# Reading an antibody interface with MoeZ

The target is the putative adenylyltransferase/sulfurtransferase MoeZ from Aneurinibacillus, possibly a single domain of it: MNNEKLSPQQVQNILTEGKPVLFLDVRDVEKYEAGSLHVEGRETHNIAYVAMRDNDKEALDRIDRLPQDVQIITVCTTGNKAGKAAQLLRERGRNAVSLEGGMTAWNECVESKK

The starting binder is an antibody Fv: VH: EVQLQESGAELMKPGASVKISCKATGYSITEGFLEWIKQRPGHSLEWIGEIDLDEDKVYYNEKVKGKVTFTADASSNTAYMQLSSLTSEDSAVYYCARDDYYGAYWGQGTTLTVSS VL: DIELTQSPATLSVTPGDSVSLSCRASQSVYRFLHWYQQKSHESPRLLIKYASESASGIPSRFSGSGSGTDFTLSINSVETEDFGVYFCQQSNALPTTFGGGTKLDIK

The two are predicted to dock like this:
Amino acid sequence: MNNEKLSPQQVQNILTEGKPVLFLDVRDVEKYEAGSLHVEGRETHNIAYVAMRDNDKEALDRIDRLPQDVQIITVCTTGNKAGKAAQLLRERGRNAVSLEGGMTAWNECVESKK
Amino acid sequence: EVQLQESGAELMKPGASVKISCKATGYSITEGFLEWIKQRPGHSLEWIGEIDLDEDKVYYNEKVKGKVTFTADASSNTAYMQLSSLTSEDSAVYYCARDDYYGAYWGQGTTLTVSS
Amino acid sequence: DIELTQSPATLSVTPGDSVSLSCRASQSVYRFLHWYQQKSHESPRLLIKYASESASGIPSRFSGSGSGTDFTLSINSVETEDFGVYFCQQSNALPTTFGGGTKLDIK
């Protein structure tokens, strides 16, 4: 069965296992710059979903320059754009999945473990 | 569960303006895109545009630019579409829809009739 | 705008028949092609997303195939509840666009 999304707990398990992942925030640059998901020891990049959807040349070139040997975990506020972005990335041959529930669910999961 | 409830049918005169509402329950309209679609009798579905409350942005089909305005009220979880300068070509059923990666949810449709 | 051409315009069939509906795009939409069913006086219902993925709660007799420019919706053993109009929609580029529809009628 193809995993199209990962829960915050599933992502935390992947991180604990040391698997190679890259986070891709697909919100517009203003939201990314105001605050993004931070995971120690992992890269987080920002490429707006709407730029991918519109086939913006710079956005597509940046996708091609992302590391090839990682799983890309797409992130947005609640997970909808991230799911669409992961599909776009899979059509370009990337190993991509979305963070279910986005930053909202991630933050709730982190808070519940305190 | 997700539900979208649109305002009731409208009978309008040419030149008037109308505002159609779409109230969401079961999710926040700040989660993803909310879309508006037009269907004239005997015609296919036509995408009017979408509102992205998370980014505070709207996207309109160029064919309806200047005709349509999208707004929303996050506190009442309600989106609105205003149509201006109505003509008989605006007579249609108007749907709101939630653009969800995992599924699609549509309002029941609002029938707009524009006649002299 | 990306144009979607559906054929045939109308299909008249008997319950139990199997049918295929075609959707052709004016340029590649990759797998960003979705199928909707609309019954009289109802809003559209999503059947197939991303060319071949079944939407939640959709009977297994519905299936989709294709990529690029040529897409097919298949209905195995049509049931009386399946009569209505079927639309394809592309989401590869804005504005998202719909095909003209295929009407599935009882013979």

The site spans helices bearing K31, Y49, R53, K81, K84, Q87, L88 and E91, and loops bearing K5, D28 and N55. Target residues have no prefix, while H: and L: mark the antibody's heavy and light chains, each numbered sequentially. All structures and outcomes here are computed, and none comes from an experiment. Each mutant is compared with the parent sequence, the best design up to that point.

## H:E55→F and H:K57→A

In CDR-H2, H:E55 forms a salt bridge with K81 and hydrogen-bonds to the backbone of D28, despite their like charges. H:K57 pairs with D28. What happens when both become nonpolar?

The pair is predicted to destabilize the complex severely. No reliable pose emerges, so lost charge pairing is only a plausible explanation.

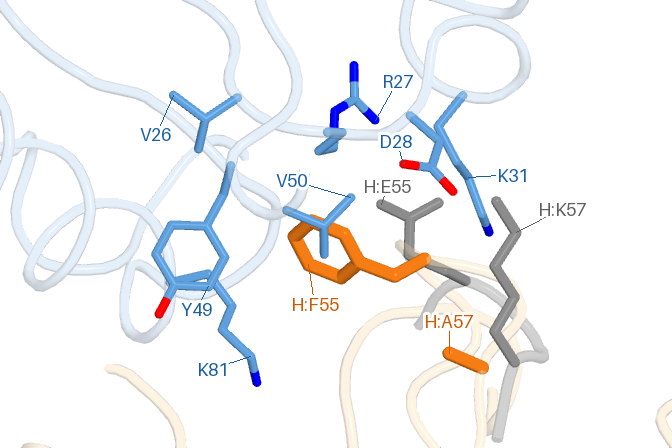
H:E55→F and H:K57→A near D28, K31 and K81, with old side chains gray, new ones orange and target residues blue. Each close-up shows one of several predicted models, with close polar atoms joined by dashes; the text follows the consensus of the predictions, so the two can differ.

## H:F33→D

H:F33, in CDR-H1, rests against Y49, V50 and K81. Can an acid replace the ring?

Predicted affinity is lower. H:D33 forms a salt bridge with K84, but H:D99 loses its own. Trading one bridge for another probably cannot repay the lost aromatic packing.

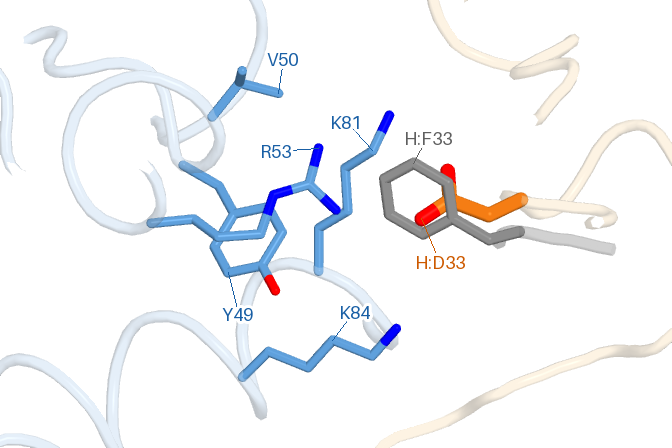
H:F33→D with Y49, V50, K81 and K84.

## H:D100→E and L:E53→W

H:D100 in CDR-H3 grazes N80, and L:E53 in CDR-L2 sits near the like-charged E4. What do a longer acid and a large ring bring?

Together they are predicted to be neutral. H:E100 packs against N80 and L:W53 against M1, contacts that may be too peripheral to matter.

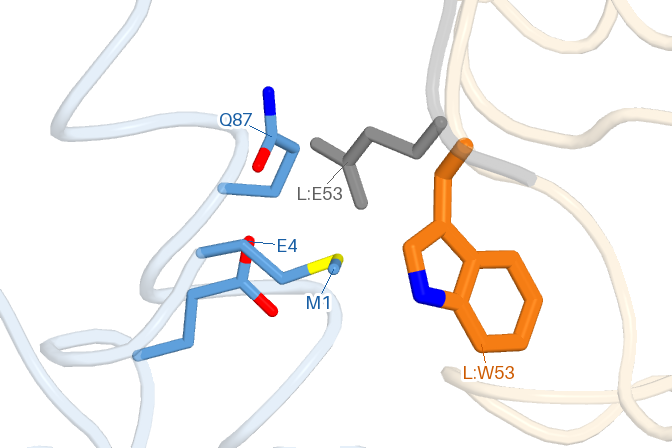
L:E53→W with M1, E4 and Q87.

## H:F33→Q and L:L94→Q

H:F33 lies on Y49, V50 and K81, while L:L94 in CDR-L3 leans on R53. How do two amides compare?

The modelled interaction gets weaker. L:Q94 keeps its packing and adds a hydrogen bond to R53, but H:Q33 only skims its neighbors. Losing the ring is the likelier cause, as with aspartate.

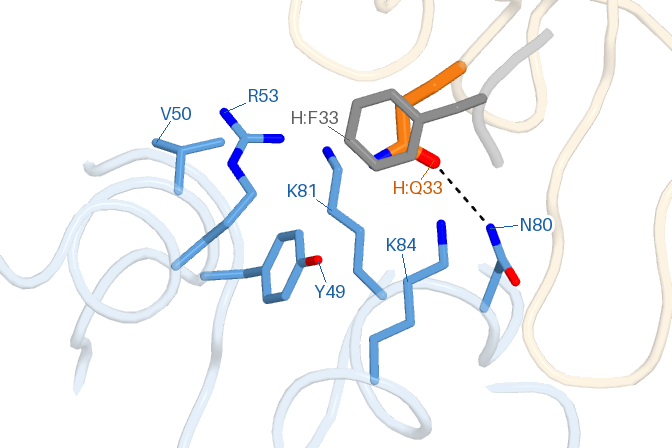
H:F33→Q with Y49, V50 and K81.

## L:Y30→R

L:Y30 in CDR-L1 makes only slight contact with E91. How does arginine fare beside this acid?

Predicted affinity is essentially unchanged. L:R30 brushes N55 and L88 and forms no salt bridge, apparently exchanging one loose contact for another.

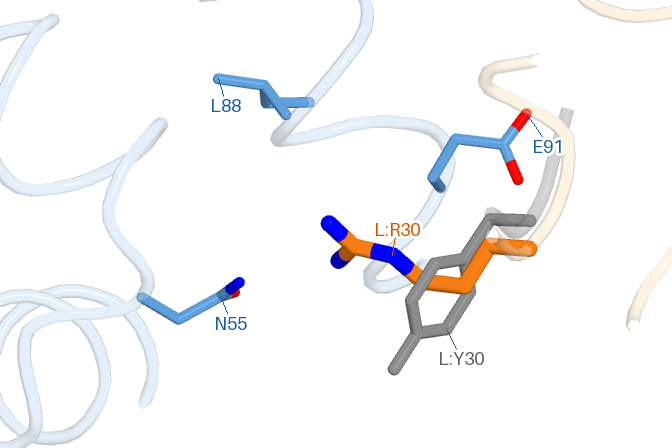
L:Y30→R with N55, L88 and E91.

## H:Y59→D and H:D99→G

H:Y59 in CDR-H2 lightly touches V50 and R53. H:D99 in CDR-H3 pairs with K84 and makes a backbone hydrogen bond to N80. What follows from replacing both?

The predicted effect is strongly negative, and the pose is too uncertain to read. Glycine removes the acid facing K84 and may loosen the loop, though H:Y59→D could also contribute.

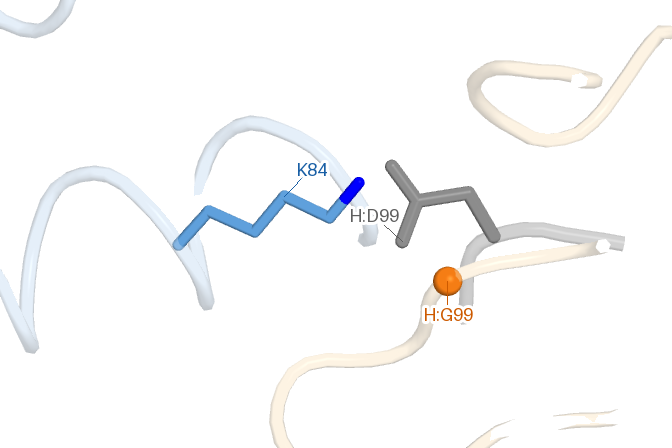
H:D99→G with K84.

## H:D52→Q and L:E53→L

H:D52 in CDR-H2 forms a salt bridge with K81, whereas L:E53 lies near acidic E4. What is the balance of removing both charges?

This mutant is predicted to be deleterious. H:Q52 retains a hydrogen bond to K81, and L:L53 hardly reaches E4. H:D54 picks up K81 but loses its hydrogen bond to T77. Since L:E53 was replaced earlier without apparent cost, suspicion falls on H:D52→Q.

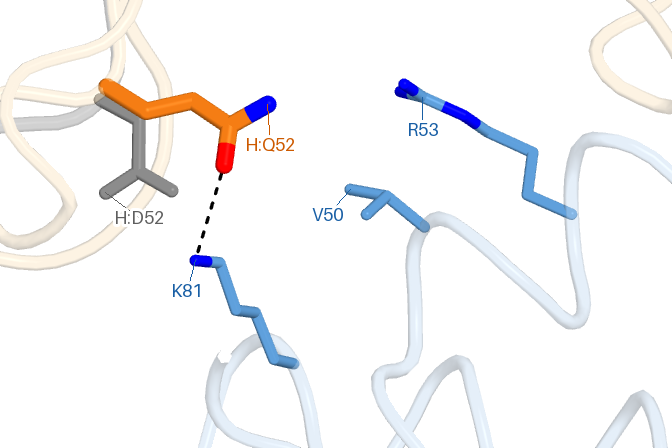
H:D52→Q with V50, R53 and K81.

## L:Y30→F

Does the hydroxyl of L:Y30 matter to its glancing contact with E91?

The change is predicted to be neutral. L:F30 settles against E91, and the hydroxyl seems dispensable.

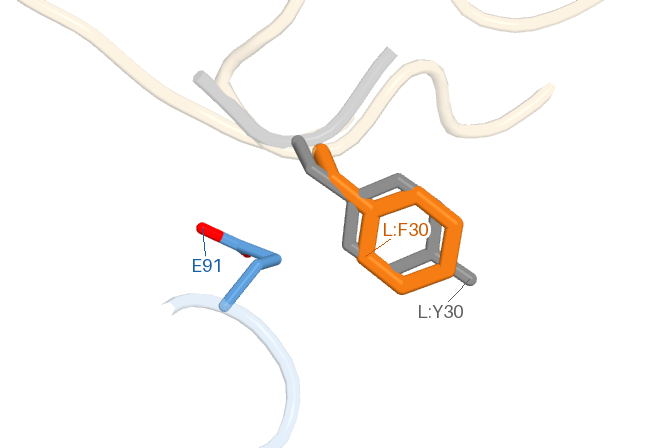
L:Y30→F with E91.

## L:R31→N

L:R31 in CDR-L1 both packs and forms a salt bridge with E91. Can a short amide stand in?

The modelled interaction holds steady. L:N31 still packs on E91 and hydrogen-bonds to it, which appears to serve as well as the charge pair.

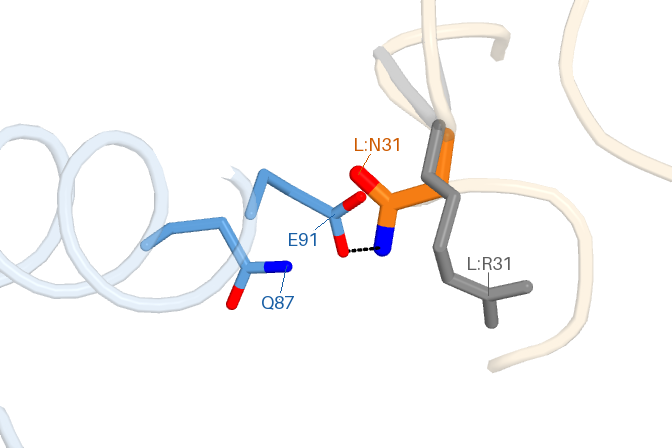
L:R31→N with Q87 and E91.

## H:Y102→D and L:A93→Q

H:Y102 in CDR-H3 lies against K5, and L:A93 in CDR-L3 has no persistent contact. What do an acid and an amide do here?

They are predicted to stabilize the complex, and this mutant becomes the parent sequence. H:D102 forms a salt bridge with K5, while L:Q93 just reaches R53 and N55. The charge pair is the more obvious explanation, but neither change is tested alone.

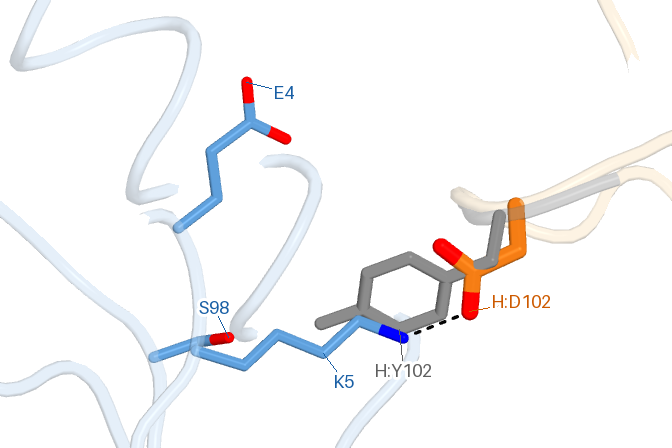
H:Y102→D with E4, K5 and S98.

## H:D100→T and L:R31→S

H:D100 skims N80 and K84, and L:R31 now only packs on E91. How do small hydroxyl side chains perform?

There is little predicted effect, so the parent sequence stays. H:T100 packs on N80 and L:S31 hydrogen-bonds to E91. Neither position seems to need its charge.

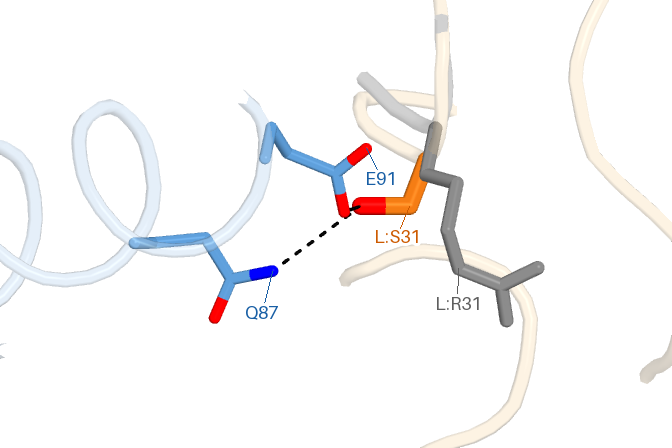
L:R31→S with Q87 and E91.

## L:N92→K

L:N92 in CDR-L3 sits at the edge of contact with R53 and N55. What does a longer, basic side chain do?

Predicted affinity is higher, and the change joins the parent sequence. L:K92 hydrogen-bonds to N55 and packs against L88. Nearby, L:Q93 also bonds to N55 and L:Y30 meets L88, although L:F32 leaves E91. Lysine probably suits this spot by offering both a nonpolar stem and a polar tip.

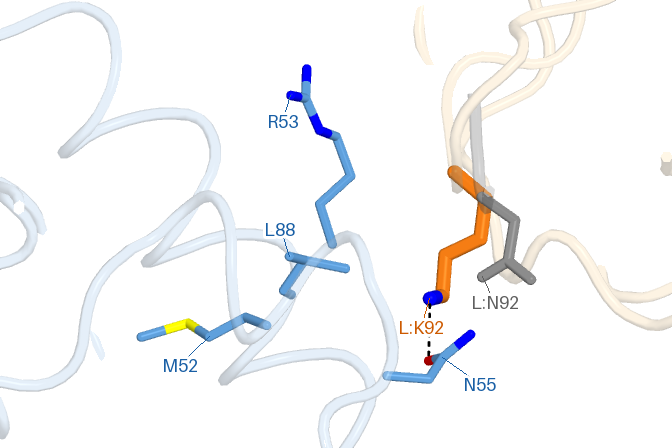
L:N92→K with R53, N55 and L88.

## H:E55→Y and H:Y101→H

H:E55 links D28 and K81. H:Y101 in CDR-H3 packs on G83 and K84, hydrogen-bonds to Q87 and R90, and makes a backbone bond to N80. Can tyrosine and histidine take over these roles?

The modelled interaction gets much weaker. H:Y55 keeps the bond to D28's backbone but loses the K81 salt bridge. H:H101 keeps the packing without the hydrogen bonds, perhaps because it is shorter. Either loss could matter.

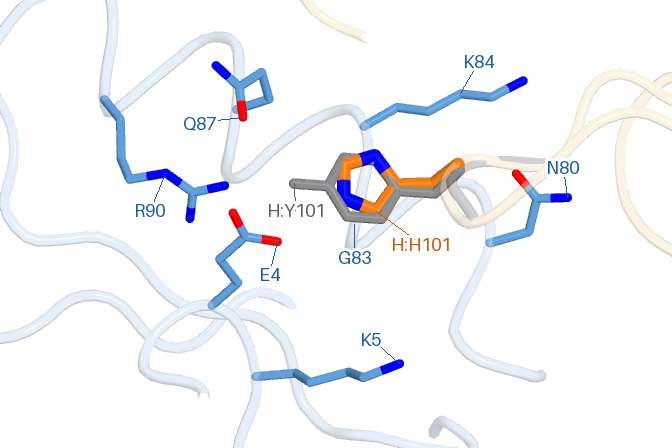
H:Y101→H with N80, G83, K84, Q87 and R90.

## L:Y30→D and L:K92→S

L:Y30 now packs on L88 and E91, and L:K92 engages N55 and L88. What happens when both are shortened?

The predicted effect is negative. L:D30 places an acid beside E91, L:S92 scarcely reaches R53 and N55, and L:Q93 loses its bond to N55. Repulsion and lost packing may both contribute.

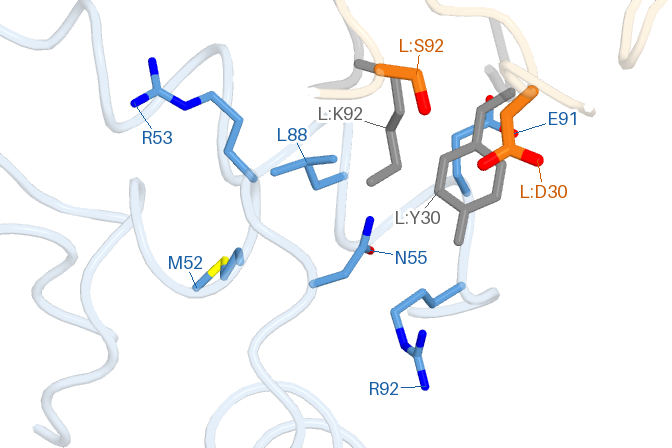
L:Y30→D and L:K92→S with N55, L88 and E91.

## H:Y101→H and L:F32→R

H:Y101 contacts the stretch from N80 to R90, and L:F32 in CDR-L1 rests on Q87 and L88. How does histidine fare with arginine as its companion change?

This mutant is predicted to be highly deleterious. L:R32 gains a salt bridge with E91, but L:Y30 and L:R31 lose their packing, and H:H101 again misses Q87 and R90. Histidine is common to two large losses, which implicates it without isolating it.

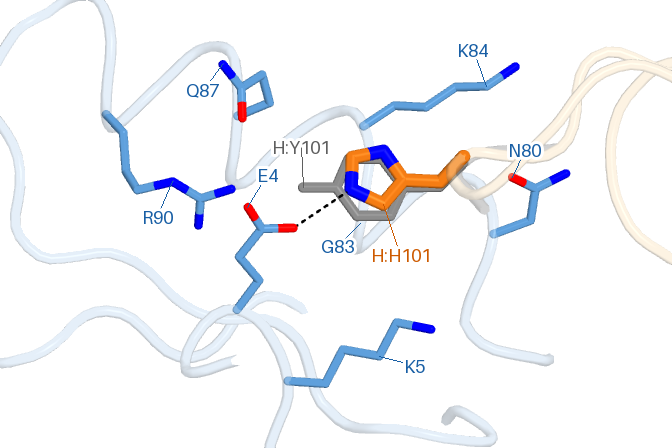
H:Y101→H with G83, K84, Q87 and R90.

## What this target wants

The best design carries H:Y102→D, L:A93→Q and L:N92→K. Its modelled interface is confident, and its predicted affinity is much higher than at the start.

Its sequence is: VH: EVQLQESGAELMKPGASVKISCKATGYSITEGFLEWIKQRPGHSLEWIGEIDLDEDKVYYNEKVKGKVTFTADASSNTAYMQLSSLTSEDSAVYYCARDDYDGAYWGQGTTLTVSS VL: DIELTQSPATLSVTPGDSVSLSCRASQSVYRFLHWYQQKSHESPRLLIKYASESASGIPSRFSGSGSGTDFTLSINSVETEDFGVYFCQQSKQLPTTFGGGTKLDIK

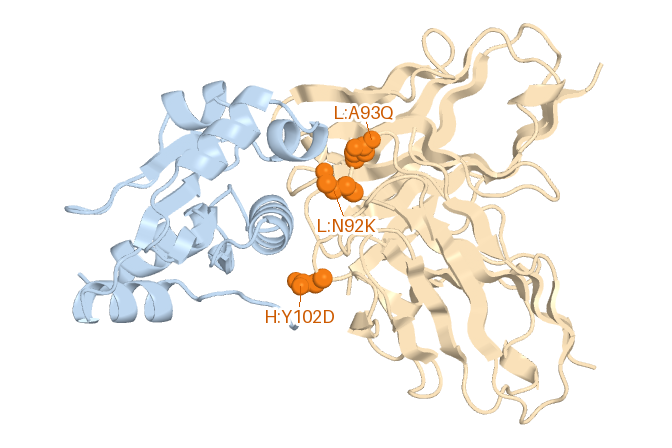
The final complex, with the target pale blue, the binder pale orange and the changed side chains as orange spheres.

The predictions favor heavy-chain acids facing the target's lysines: H:D52 and H:E55 at K81, H:D99 at K84 and H:D102 at K5. They also favor an aromatic ring at H:F33 against Y49 and K81, and tyrosine at H:Y101 to reach Q87 and R90. Apart from H:F33, these preferences are inferred from paired changes.

On the light chain, they favor a long side chain with a hydrogen-bond donor at L:K92, spanning L88 and N55, alongside L:Q93 and the ring of L:F32. H:D100 and L:R31 tolerate the polar replacements tried, and additional contacts at the rim need not help.

The predictions argue against stripping the lysine-facing acids, making H:F33 polar, shortening H:Y101 or L:K92, and placing an acid at L:Y30 beside E91.